Biochemist: The target is the bacterial sulfur transferase LarE: MGRVAVAFSGGTDSTLLLRLARDWLGAEHVLALTAVSPSQPAVERAEAEAMARRIGVRHLLIETPELADADYAANPPERCYICKRIILEHLIRRAKNEGFRDVVDGSNADDLSDYRPGLKAAAERAVRAPLAEAGLTKADIRALAAALGLSIHEKPASPCLSSRVPYGEAVTPEKLARIDAAETFLRSLGFRECRVRHHADLARIEVPAGEVARLAAPELRTRVDAHLRELGFRYVALDLRGFRSGSLNEVLLGTGLTGR

The starting binder is a nanobody, numbered sequentially along its chain: EVQLVESGGGLVQPGGSLRLSCAASGYTSGIIYVGWYRQAPGKGREFVAAIVLSRITAYADSVKGRFTISRDNSKNTVYLQMNSLRAEDTAVYYCAALVAVGTIEAYWGQGTQVTVSS

In silico complex, binder last:
């Protein structure tokens, strides 16, 4: 009889994997492990806890120390590899202490076709990605989740808060808390998809292109400026292009760093 | 050791039918998911149909209403019944399974060719 620990983020991929594991192995043979640190938005932690409760498996929150790692904090282009390595080491250790030999994660087949430093870290530690190994794309996973009656809304990918800091600018708990607070405030104003990019003392706000004009309206822009300044930003800017996936990697492509 | 073997491919005229089989061996009852995928020359592999927990099915939009996936538990075999075949269904068809044998692992078959031409 198999036992498995699932690296569980609360996203669609890991939720499908957790549900399949629970349904097939039984709840008592499945452990959900969620890494927590300042790089995780507070709302995503709460969503992960709620989902694990609904699925009905044991769930542990594991504090991970990636922000104390000097190489991580320097925010190099390989930051995601460093992050995943540290996280997986802690999840694997905790799984072993709980009597679980194997850890799996919810990476999908689309992740295999992209440059994904985290996949390298997982492979080096023999953490399997069963969904990716079976060829399931993001779209396939969403379709299967719907067929299983999982009420996960189609949610855009939500990279960790460290992605809001440009490579080469140090990542600190204080910056991450500031970013999280700023994004939480924007969500409270109805901007459900947003990113606050941290450029030293400048906040560069990204919202979907269709929302740019609404945010810039006099009443909202004044409130947003005042609140983000209170959080510690000196300048607040609105990105006229709007939200686009992969903005950070656009800088790297321009320098040739992601080309290989 | 889990092994998957596809069969049932071949040459068929447009509008015709084929039934593909994916026979699994080396497991006792640990198969969670079986999916069919296809890859046409020069294209990426794409999802076709899946059966989950031996009863819940999902289909790509391009094959809904024409293809039916089913499982015969007594033979550890998953079938893909393909009706109303079209030229664009021409591809190598692969089955993949997620199997719980200590952990959750994926296994792939070697593929079977389906050619639809007049």
């Amino acid at each position: 009889m198999g036992r498995v620990a699932v690296a569980f983020s609360g996203g669609t991929d890991s939720t499908l994997l957790l549900r399949l594991a629970r349904d097939w192995l039984g709840a008592e043979h499945v452990l959900a492990l969620t890494a927590v640190s300042p790089s995780q938005p507070a709302v995503e932690r709460a969503e992960a806890e709620a989902m694990a409760r609904r699925i009905g498996v044991r769930h542990l929150l594991i504090e991970t120390p990636e922000l104390a790692d000097a190489d991580y904090a320097a925010n190099p282009p390989e930051r995601c590899y460093i992050c995943k390595r540290i996280i997986l080491e802690h999840l694997i250790r905790r799984a072993k202490n709980e009597g679980f030999r194997d850890v799996v994660d919810g990476s999908n087949a689309d992740d295999l076709s992209d440059y994904r430093p985290g996949l390298k870290a997982a492979a080096e530690r023999a953490v399997r990605a069963p969904l990716a190994e079976a060829g399931l794309t993001k779209a396939d996973i969403r379709a299967l989740a719907a067929a299983l009656g999982l009420s996960i809304h189609e949610k855009p990918a939500s990279p960790c808060l460290s992605s809001r800091v440009p490579y080469g600018e140090a990542v600190t708990p204080e910056k991450l808390a500031r970013i999280d607070a700023a994004e939480t405030f924007l969500r409270s104003l109805g901007f459900r998809e947003c990113r606050v990019r941290h450029h030293a003392d400048l906040a560069r706000i990204e919202v979907p292109a269709g929302e740019v004009a609404r945010l810039a309206a006099p009443e909202l822009r004044t409130r947003v400026d005042a609140h983000l300044r209170e959080l510690g930003f000196r300048y607040v800017a609105l990105d006229l292009r709007g939200f686009r996936s992969g903005s950070l990697n656009e800088v790297l492509l321009g320098t040739g760093l992601t080309g290989r | 050791e889990v092994q998957l073997v596809e069969s049932g491919g071949g040459l068929v005229q447009p509008g015709g039918s084929l039934r593909l089989s994916c026979a699994a061996s080396g497991y006792t009852s640990g198969i969670i998911y079986v999916g069919w995928y296809r890859q046409a020359p020069g294209k990426g592999r794409e999802f076709v149909a899946a059966i989950v927990l031996s009863r819940i099915t999902a289909y790509a939009d391009s094959v809904k209403g024409r293809f039916t996936i089913s499982r015969d538990n007594s033979k550890n075999t998953v079938y893909l019944q393909m009706n109303s075949l079209r030229a664009e269904d021409t591809a190598v068809y692969y089955c993949a399974a997620l199997v719980a044998v200590g952990t959750i692992e994926a296994y792939w078959g070697q593929g079977t060719q389906v050619t639809v031409s007049s």

Where does it sit?

Structural biologist: Against target helices bearing L20, W24, P130, A134 and L144, with CDR3 reaching strand residues such as D102. All structures here are modelled, and each verdict on binding is a prediction, not a measurement.

Biochemist: The first step is L98F in CDR3, where leucine rests on target P130 and A134. Would it likely compromise the binder's hold?

Structural biologist: Yes, the predicted hold is far weaker, with no reliable pose. The ring may be too bulky there.

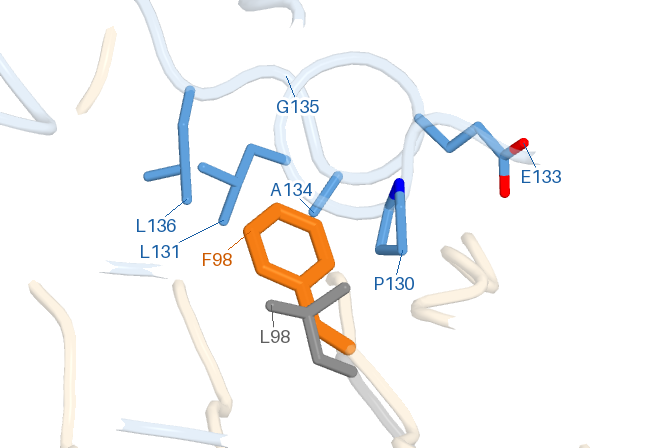
L98F laid onto the earlier pose near target P130 and A134, with the old side chain gray, the new orange and target residues blue. In every panel, a dashed line is a polar contact in that particular model; some don't hold up in repeat predictions, and the text doesn't count them.

Biochemist: Next, CDR3 takes G102S and E105R. The glycine makes a backbone hydrogen bond with target R3, and the glutamate lies against target R128. Does predicted binding weaken or strengthen?

Structural biologist: It strengthens, making this the current lead. Binder S102 only grazes target G2, R3 and D102, while R105 lies against target R128 despite their like charges. Binder A106 gains a backbone hydrogen bond to target E133, which may help, but neither change can be credited alone.

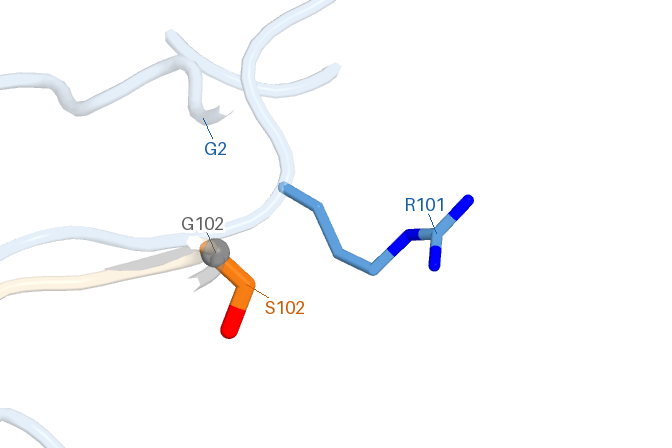
G102S with target G2 and R101.

Biochemist: CDR3's T103 sits against target D102. Would T103Y make the modelled binding worse or better?

Structural biologist: Much worse, with no dependable pose. Tyrosine may not fit against the strand.

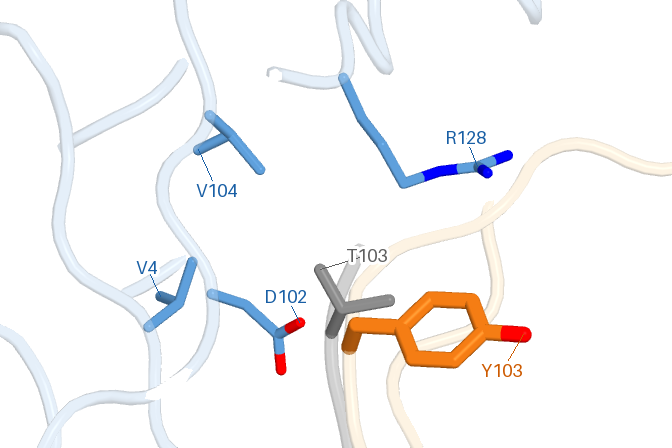
T103Y with target V4, D102, V104 and R128.

Biochemist: In CDR3, V101 shares a backbone hydrogen bond with target G2, and I104 contacts target A21 and P130. Do V101L and I104Y together improve or worsen predicted binding?

Structural biologist: They worsen it greatly, leaving the placement uncertain. Tyrosine could crowd that nonpolar patch, though this step can't separate the changes.

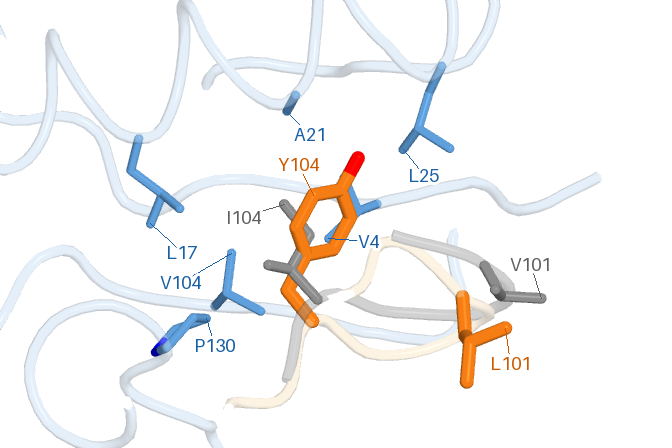
I104Y and V101L laid onto the earlier pose, with target V4, A21 and P130.

Biochemist: A96, at the base of CDR3, just brushes target A134. Is A96I's computed effect on affinity enhancing, neutral or detrimental?

Structural biologist: Strongly detrimental, with no convincing pose. A larger, branched side chain might disturb the loop's base.

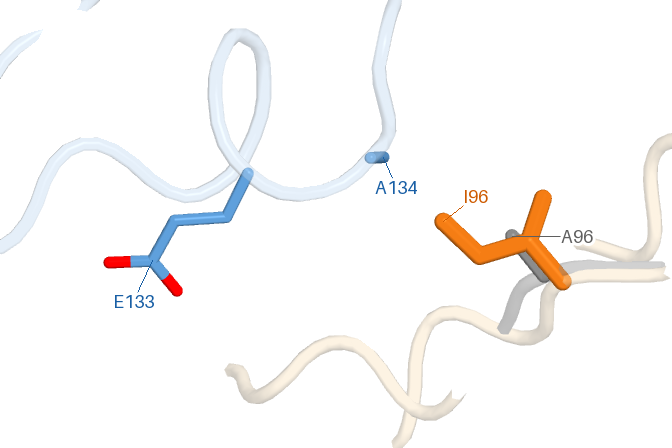
A96I with target E133 and A134.

Biochemist: Back to binder T103, against target D102. Would T103A likely loosen the hold?

Structural biologist: Yes, severely, by prediction, and no clear pose emerges. Since larger and smaller replacements both lose, threonine's particular shape or hydroxyl may matter.

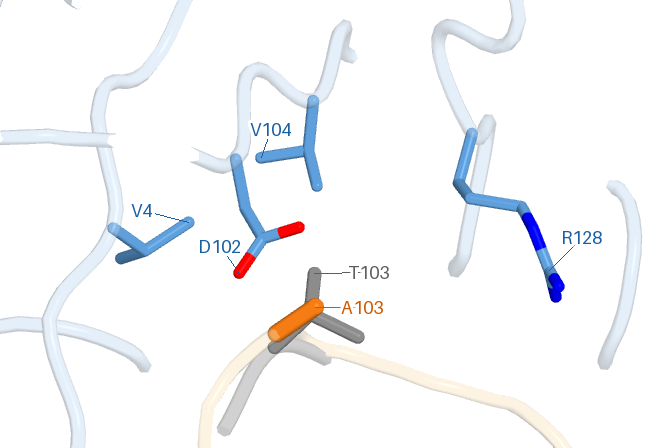
T103A with target V4, D102, V104 and R128.

Biochemist: The current lead's R105 lies against the similarly charged target R128. Is R105H expected to weaken or strengthen binding?

Structural biologist: To weaken it sharply, with the pose unresolved. Histidine would largely remove the like charge, so repulsion doesn't seem to be the limitation.

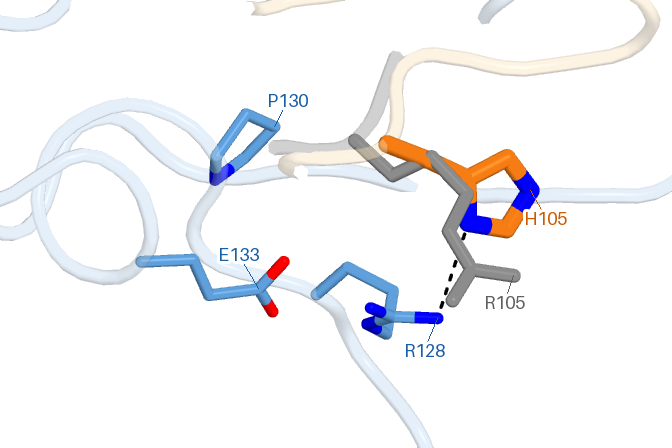
R105H with target R128, P130 and E133.

Biochemist: CDR1's Y33 contacts target L136 and L144. Would Y33V make a worse or better binder in the model?

Structural biologist: Far worse, without a trustworthy pose. Valine is probably too short to cover those leucines.

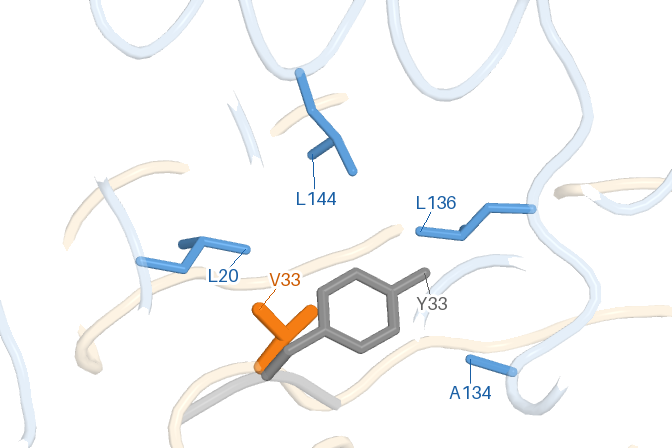
Y33V with target L20, A134, L136 and L144.

Biochemist: CDR2's A58 skims target L144. Does A58S improve or worsen predicted binding?

Structural biologist: It worsens it. Serine still only skims target L144, which binder V52 now contacts. A hydroxyl may suit this nonpolar spot poorly, but the contacts offer no clear explanation.

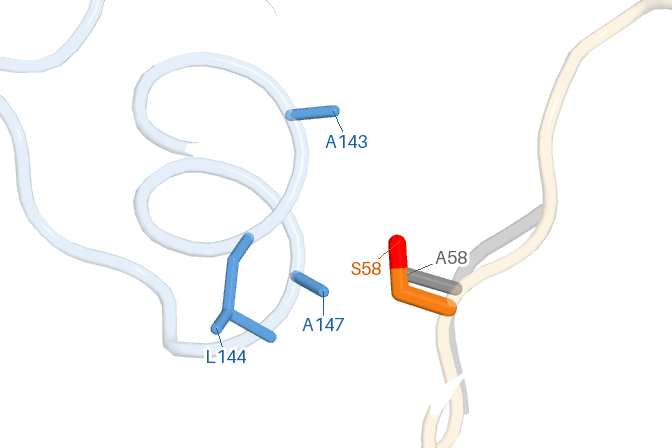
A58S with target A143, L144 and A147.

Biochemist: Binder R105 still rests on target R128. How would you classify R105Y's effect on modelled affinity?

Structural biologist: Heavily detrimental, with no settled pose. Glutamate and arginine both allow a pose here and neither ring does, suggesting a need for flexibility.

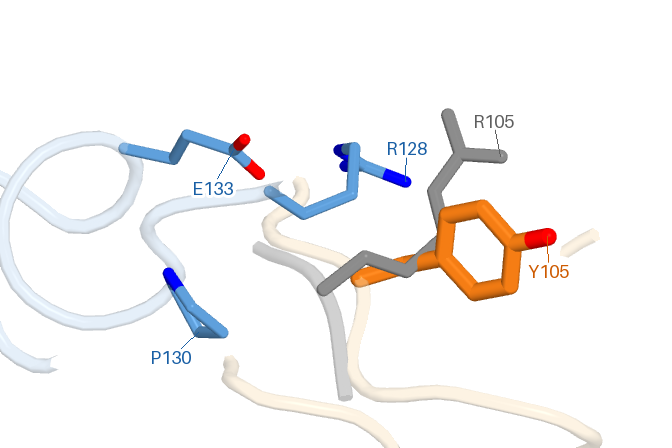
R105Y with target R128, P130 and E133.

Biochemist: Now L98F on the current lead, whose leucine still contacts target P130 and A134. Would the hold likely suffer?

Structural biologist: Yes, the predicted loss is large, with no reliable placement. The same result in both backgrounds supports a local misfit.

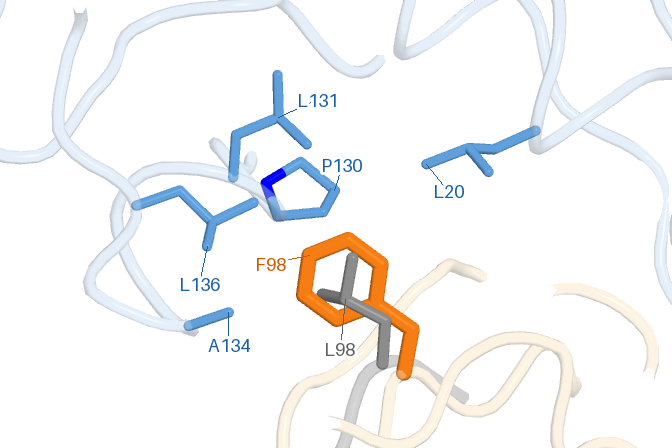
L98F with target L20, P130, L131, A134 and L136.

Biochemist: Binder I104 touches target A21 and P130. Does I104V weaken or strengthen computed binding?

Structural biologist: It weakens it drastically, and the pose is uncertain. Valine may underfill a space that tyrosine may overfill.

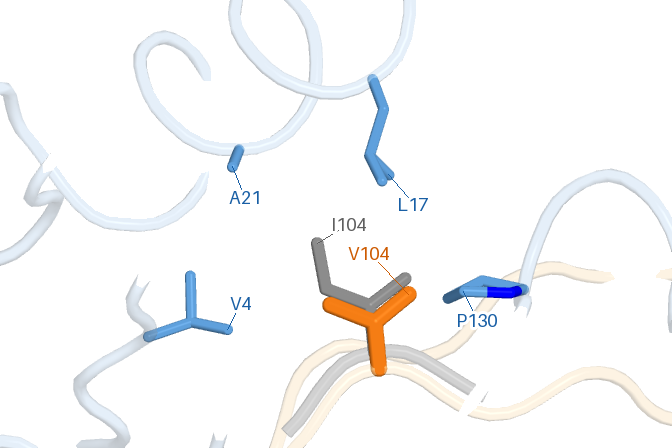
I104V with target V4, L17, A21 and P130.

Biochemist: Take Y33H with L98I. The tyrosine covers target L136 and L144, the leucine target P130 and A134. Worse or better in the predictions?

Structural biologist: Much worse, with no credible pose. Histidine is smaller and more polar, and isoleucine branches nearer the backbone; either or both could spoil the packing.

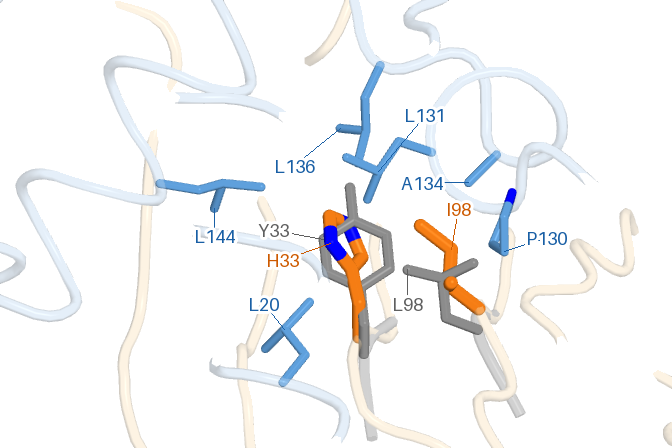
L98I and Y33H laid onto the earlier pose, with target P130, A134, L136 and L144.

Biochemist: Binder V101 hydrogen-bonds to target G2, backbone to backbone. Does V101G improve or worsen expected binding?

Structural biologist: It worsens it greatly, leaving no firm pose. Glycine could make the same bond, so perhaps it leaves the loop too flexible.

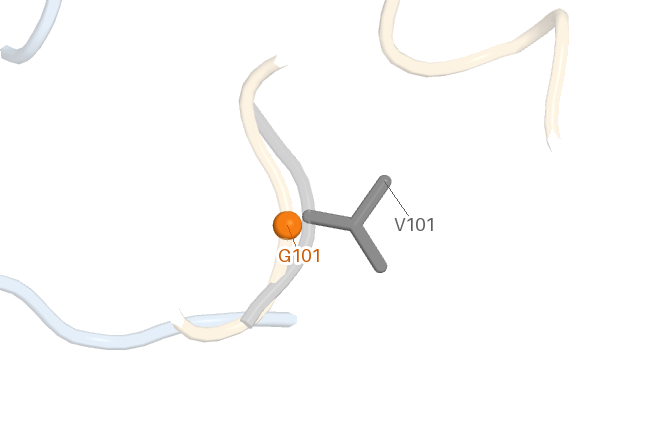
V101G, with no target residue close enough to be drawn.

Biochemist: CDR2's S54 has no consistent target contact. Is S54N enhancing, neutral or detrimental to predicted affinity?

Structural biologist: Enhancing, so this becomes the current lead. Asparagine just reaches target W24, while binder I32 loses target L20 and binder A100 loses target W24. Those contacts don't readily explain the gain.

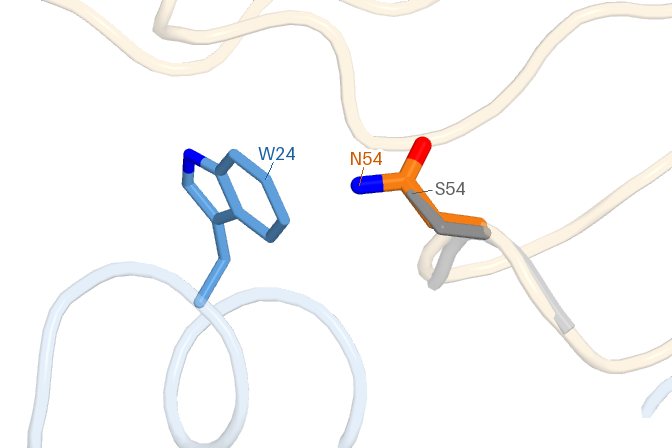
S54N with target W24.

Biochemist: What about V101L alone, replacing the valine whose backbone bonds to target G2? Would it likely compromise the hold?

Structural biologist: Unlikely; the predicted hold tightens, and the change is kept. The backbone bond moves to target R3. Binder T103 gains target R128, and binder I104 trades target A21 for V4, so the loop may seat better. That casts suspicion on I104Y in the earlier pair, although that background lacked S54N.

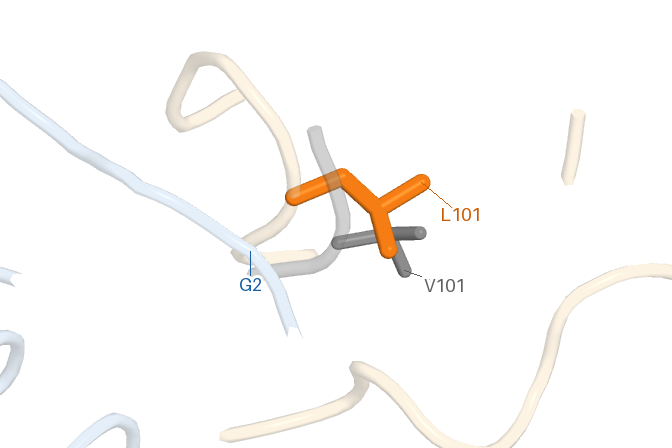
V101L with target G2.

Biochemist: Which design is best overall?

Structural biologist: The one carrying S54N, V101L, G102S and E105R. Its interface is confidently modelled, and it is predicted to bind far better than the start: EVQLVESGGGLVQPGGSLRLSCAASGYTSGIIYVGWYRQAPGKGREFVAAIVLNRITAYADSVKGRFTISRDNSKNTVYLQMNSLRAEDTAVYYCAALVALSTIRAYWGQGTQVTVSS

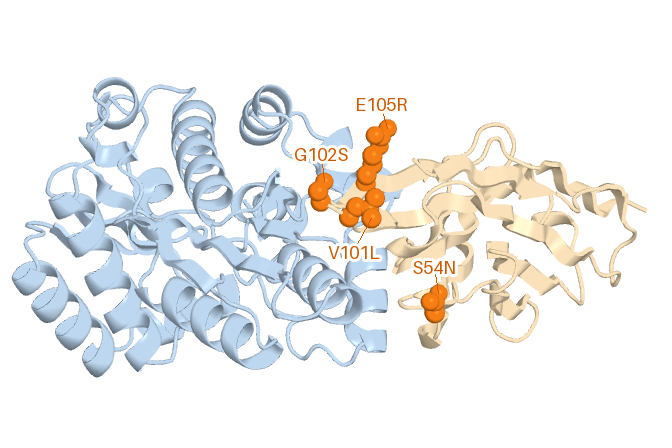
The final complex, with the target pale blue, the binder pale orange and side chains that differ from the start as orange spheres.

Biochemist: What does this target want from a binder?

Structural biologist: The predictions favor closely fitted nonpolar side chains: binder L98 on target P130 and A134, I104 on target V4 and P130, and the Y33 ring on target L136. They also favor threonine at binder 103 against target D102 and R128, flexible arginine at 105 beside target R128, serine at 102 (introduced only with that arginine), leucine at 101, asparagine at 54 by target W24, and alanine at 58 and 96.

Binder Y37, A106 and W108 supply hydrogen bonds around target E133 and A134, while L53 and I56 cover the helices, though none of these was varied. The predictions argue against rings at binder 98, 103 and 105, extra bulk at 96, serine at 58, and trimming the side chains at 33, 101, 103 or 104.